Side-chain lessons from a minibinder against a chalcone isomerase domain

The surface the binder covers has an oily stretch rich in phenylalanine and isoleucine, a loop carrying both positive and negative charges, and a polar helix face. It belongs to a chalcone isomerase domain-containing protein from Alteromonadaceae, and the binder is a helical miniprotein of 94 residues.

Target sequence: MANPVAELKKVGAAKLEIFFFDIYFSTLFSADGNYQENTFPIALKIKYLRDIKSKDLLERTQQEWQKLGYSDEDTQPWLEKLATMWPNINKHDELTLLVQSDGTSEFYLNDEAIGEIQDTKFGRHFLAIWLDKNCSYPKLRKQLIGGE

Starting binder: SEEEERRRRRLAREIERLLRRYERLLRRYRRQGGDGADEFDNGLREMRRFLRALAEAARRNEMPLSALNNAYREARNILKLMIDELEEDIRENQ

Predicted structure:
């Protein structure tokens, strides 16, 4: 068992609530506990509050990247890689992305490493779903980066 | 635009099919004596309340079409999750 955030400090935390349904609780970690854009290592830990099929995780990721203006041509290789590693999520599972200091990414399910992405562009584009100024949930972003 | 309205109508039809499926599953769950039936029924009522508010906003031109489409898409996605949870509870209750 690995602890991908053992050497990191909490930056902020937020719950994703859509309509009246709680979806997950998320926590952002960094080396010093402060958020700075494109500064690694950085980790996002998501504790799911519902069962979610891997197909739906992938579909949602694609939708969010499209909203951010990323082309399907650029993101398709990443979606294919994620499809090989993301299982169906059970309620209370924790899925963690660690973007390492060299820019590579690892995913953990309940502190077990489940895959790696060597493309150093992946980490910032995936985290943009939560952290870009044009993300779908600005209140969630504010809380994750240490605000109210 | 006409394209965005067609998309909204397609989403609305998909949502209606999912609602009918959820209602059928909920009736099955109640017949089995499912412990969580009232909670799933409350979820259905909340979803219907939200969808009625969206339909009202659409009729009154209170939201841009892009925002309506996003809201309908979110509702469809949540309803799929609700169906998955209810199907799992049905399987566990058998």

All structures and outcomes here are computed, and none has been tested by experiment. Each trial makes substitutions in the running best, initially the starting binder, and is compared with it.

Trial 1 changes F to M at position 50, in the binder's second helix, and L to T at position 81, in its third. This sequence is predicted to bind more loosely. Both side chains lose bulk, but neither the start nor the variant has a reliable placement on the target, so no contacts explain the result.

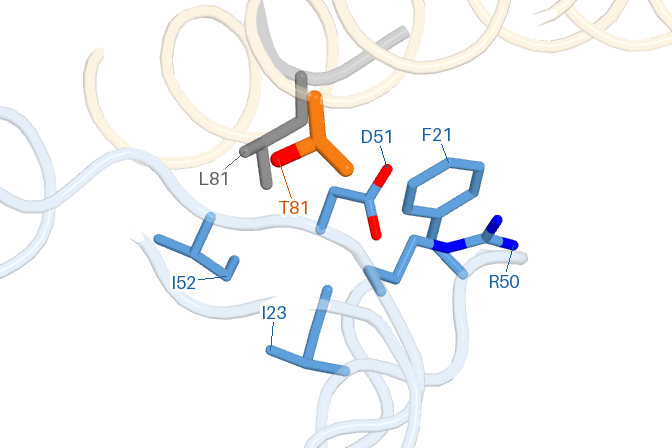
L to T at position 81 near target F21, R50 and I52, with the old side chain gray, the new one orange and target residues blue. These views use one predicted model apiece and draw its polar contacts as dashes; some don't hold up in repeat predictions, and the text doesn't count them.

Trial 2 changes M to F at position 82, in the third helix: predicted binding deteriorates. A rigid ring replaces a flexible chain, but the binder's placement stays too uncertain to say why that matters.

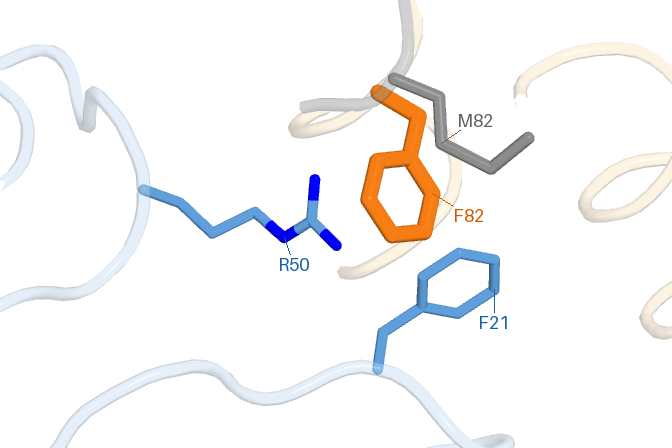
M to F at position 82, with target F21 and R50.

Trial 3 examines I to L at position 78 and E to M at position 85, both in the third helix. Modelled binding is diminished. One substitution moves a branch point and the other removes a charge, again with no dependable contacts to interpret.

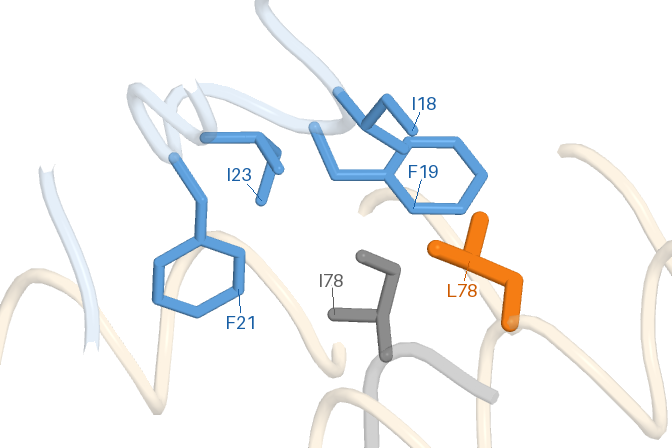
I to L at position 78, with target I18, F19, F21 and I23.

Trial 4 changes E to N at position 46 and F to Y at position 50, in the second helix, and D to S at position 84, in the third. Judged against the running best, the predicted hold is looser. The variant sheds negative charge and keeps a large ring at 50, and its position on the target remains unresolved.

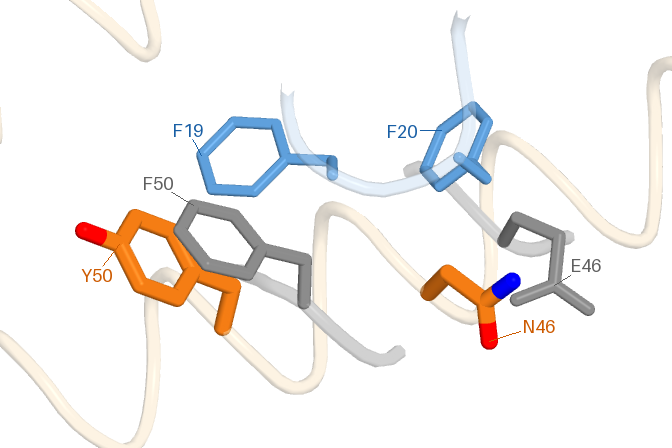
F to Y at position 50 and E to N at position 46, with target F19 and F20.

Trial 5 changes E to Q at position 74, in the third helix. Should it be adopted, the target is expected to be held more weakly. An acid becomes an amide of similar size, but there is still no trustworthy pose to explain the loss, and the start remains the running best.

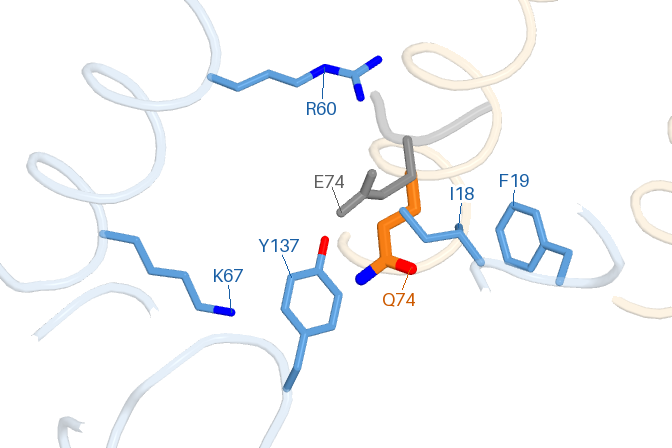
E to Q at position 74, with target I18, R60 and Y137.

Trial 6 changes F to V at position 50 and D to S at position 84. Carrying these, the binder forms a far stronger predicted interaction. A credible pose appears, with binder V50 against target F19 and F20, and binder S84 grazing target K53. Compact valine may fit beside those rings better than the longer F, M or Y. Serine 84 was not enough in trial 4, but neither substitution is tested alone. Both are carried forward.

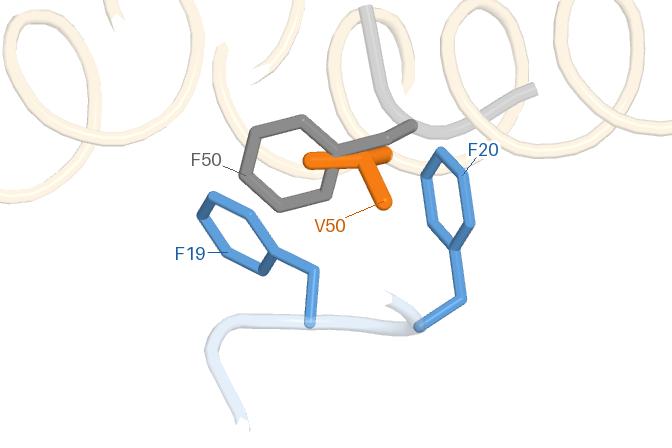
F to V at position 50, with target F19 and F20.

Trial 7 changes E to R at position 46 and N to D at position 70, in the third helix. This sequence is predicted to bind about as tightly as the running best. Either residue at 46 rests on target F20, while D70 turns a glancing contact with target K67 into a salt bridge. Exposed charge pairs compete with water, which may limit their value. Neither substitution is kept.

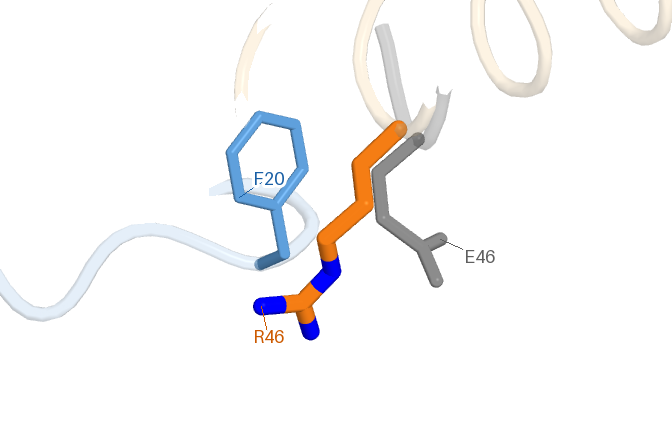
E to R at position 46, with target F20.

Trial 8 changes R to K at position 73 and N to F at position 77, both in the third helix: predicted binding improves. Position 73 gives up a faint contact with target K67. Binder N77 only brushes target R60 and Q63, whereas F77 lies against I18 and R60. A ring can cover both an oily side chain and the hydrocarbon stem of an arginine, a plausible source of the gain, though the substitutions are not separated. Both enter the running best.

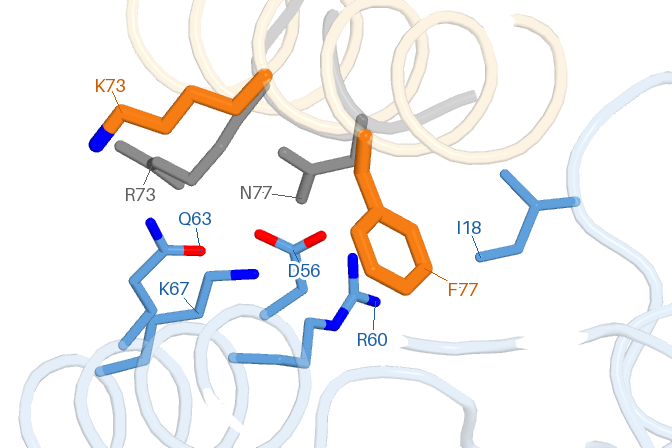
N to F at position 77 and R to K at position 73, with target I18, R60, Q63 and K67.

Trial 9 examines R to E at position 28, in the first helix. Modelled binding is essentially unaffected. Neither residue keeps contact with the target, which probably explains why reversing the charge matters so little. R28 stays.

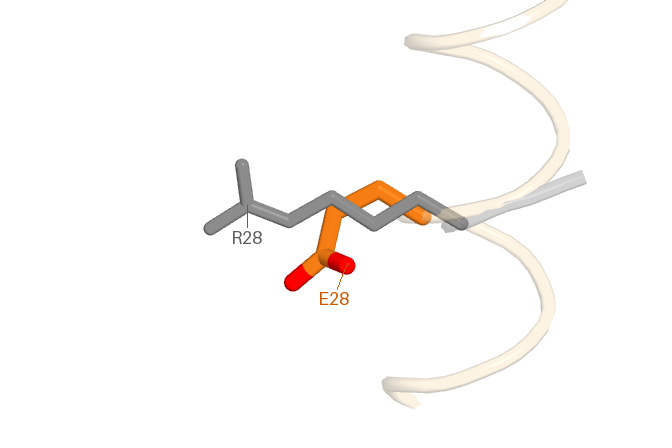
R to E at position 28, with no target residue close enough to draw.

Trial 10 changes M to W at position 47, in the second helix, and A to Y at position 75, in the third. Against the running best, the predicted hold is far looser. W47 adds target F21 to methionine's contact with F20, and Y75 presses on F19, which alanine hardly reaches. Binder I78 gains target I23, but binder L81 loses F21 and M82 loses F20. The added rings may crowd the oily stretch and displace existing packing. The pair is discarded.

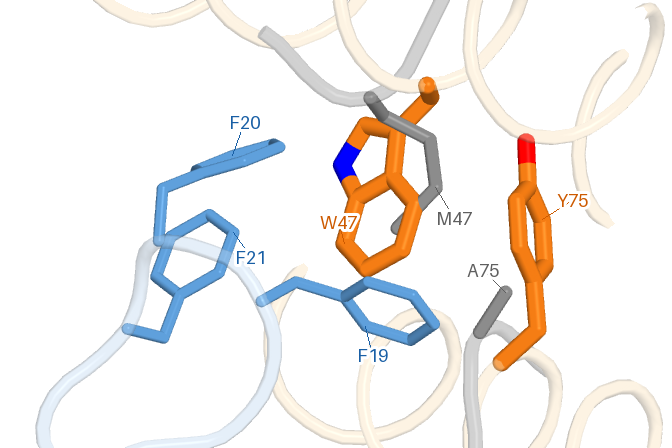
M to W at position 47 and A to Y at position 75, with target F19, F20 and F21.

Trial 11 changes E to R at position 46 alone. With it, the target is expected to be held about equally tightly. Both side chains lean on target F20, presumably through their hydrocarbon stems, so the charge at the tip seems unimportant. E46 stays.

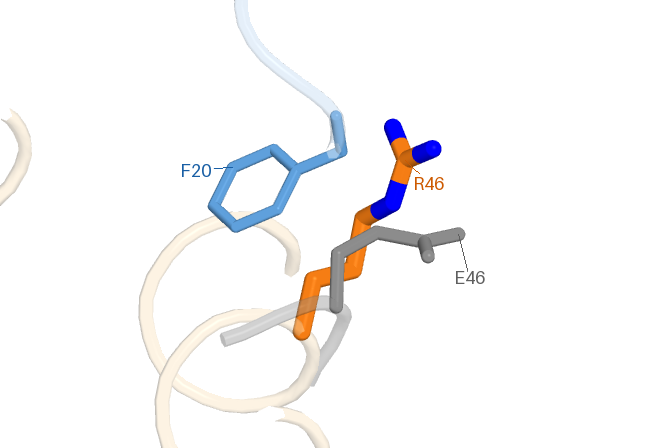
The lone substitution of E to R at position 46, with target F20.

Trial 12 changes M to L at position 47 and E to F at position 74. The resulting interaction is predicted to be weaker than that of the running best. Binder E74 sits against target I18 and F19, with a salt bridge to R60 and a hydrogen bond to Y137. F74 touches I18 and R60 but can make neither polar bond. The binder also shifts: residue 47 moves from target F20 to F19, and the second helix gains other contacts with the phenylalanines, while V50 loses F20 and F77 loses I18. The missing polar bonds are a likely cost, though L47 may contribute. Neither substitution is kept.

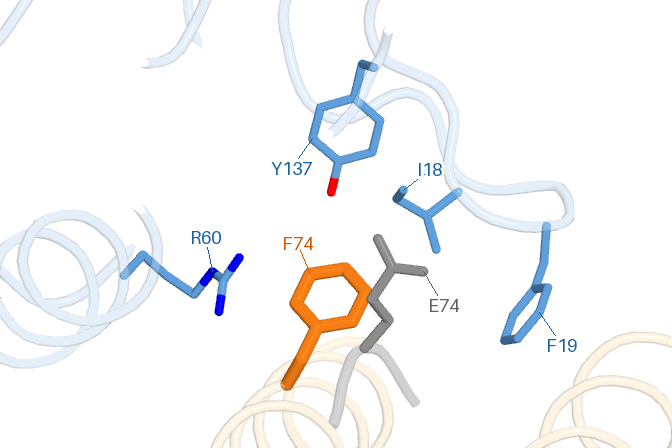
E to F at position 74, with target I18, F19, R60 and Y137.

Trial 13 changes L to T at position 81 alone. This sequence is predicted to bind more tightly and becomes the running best. Leucine contacts target F21 and I52, while threonine contacts F21 and R50. Binder F77 trades target I18 for I52 and D56, and binder R76 gains a salt bridge with target E59. The smaller, polar side chain may let the third helix settle against the charged loop and helix. Its different showing in trial 1 came alongside M50, in a binder with no settled pose.

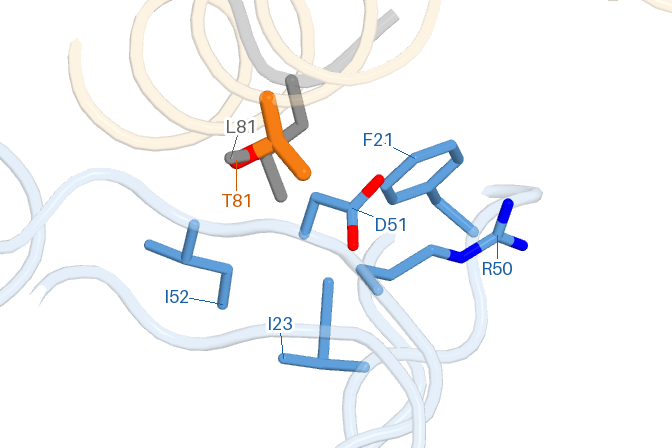
L to T at position 81, with target F21, I23, R50, D51 and I52.

Trial 14 changes G to D at position 43, in the second helix, N to D at position 70, and E to N at position 74: predicted binding improves over the running best. Where glycine skims target F20, D43 meets F21 and forms a salt bridge with target R50. D70 adds a salt bridge to its contact with target K67. N74 replaces the salt bridge to target R60 with a hydrogen bond, keeps the bond to Y137, and touches F19 as well as I18. Binder E46 and M47 move from F20 to F21, and V50 also leaves F20. The polar partners look well matched, but no single substitution can take the credit, and all are carried forward.

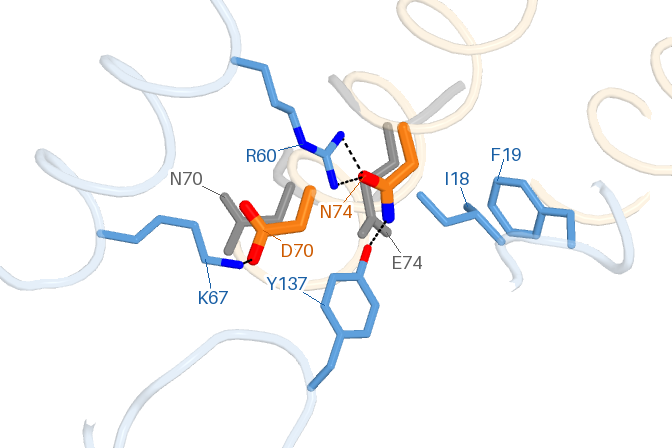
E to N at position 74 and N to D at position 70, with target I18, F19, R60, K67 and Y137.

Trial 15 examines F to M at position 40 and E to R at position 46, in the second helix, with E to R at position 88, in the third. Modelled binding is about the same. Position 40 stays clear of the target, and 46 stays on target F21. R88 turns a marginal contact with target D51 into a salt bridge and binder M82 reaches F21, but binder D43 loses its bridge to target R50. Gains and losses may cancel, and the running best is unchanged.

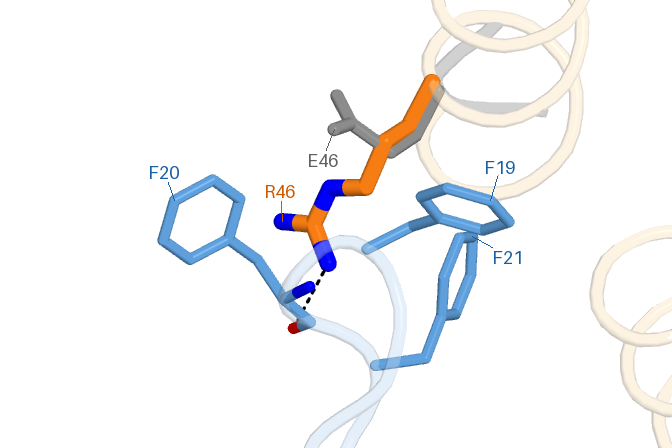
E to R at position 46, with target F19, F20 and F21.

The best design overall comes from trial 14, combining D43, V50, D70, K73, N74, F77, T81 and S84. It has a confidently modelled interface and far better predicted binding than the start.

Final binder: SEEEERRRRRLAREIERLLRRYERLLRRYRRQGGDGADEFDNDLREMRRVLRALAEAARRNEMPLSALNDAYKNARFILKTMISELEEDIRENQ

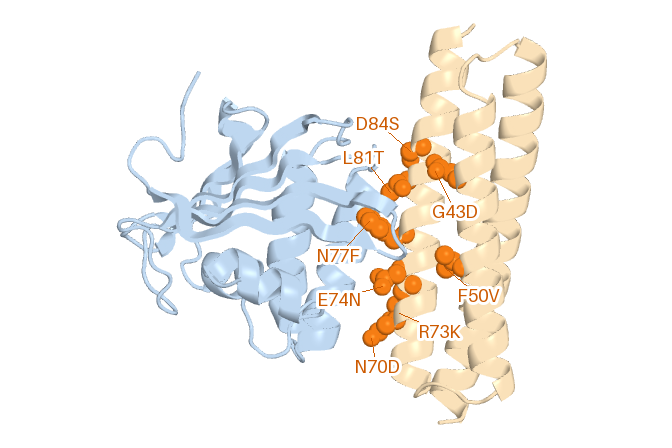
The final complex, with the target pale blue, the binder pale orange and side chains that differ from the start as orange spheres.

Over the target's I18, F19 and F21, the predictions favor moderate hydrophobic side chains, as supplied by binder M47, V50 and I78. They favor a ring at binder position 77, against target I52, D56 and R60, and a small polar residue at 81, where threonine hydrogen bonds to target R50 in the final model. At 74 they favor a short hydrogen-bonding side chain reaching target R60 and Y137, although asparagine is only tested in combination and the longer glutamine did not help the starting binder.

Around these contacts, the favored design matches charges. Binder D43 and E85 pair with target R50, D70 with K67, E87 with K53, R76 with E59, and K80 with D56 and E59. An added salt bridge does not guarantee a predicted gain, and positions 28 and 46 tolerate charge reversal. The predictions argue against adding large rings at 47 and 75 together, and suggest avoiding long side chains at 50 or the loss of hydrogen bonding at 74.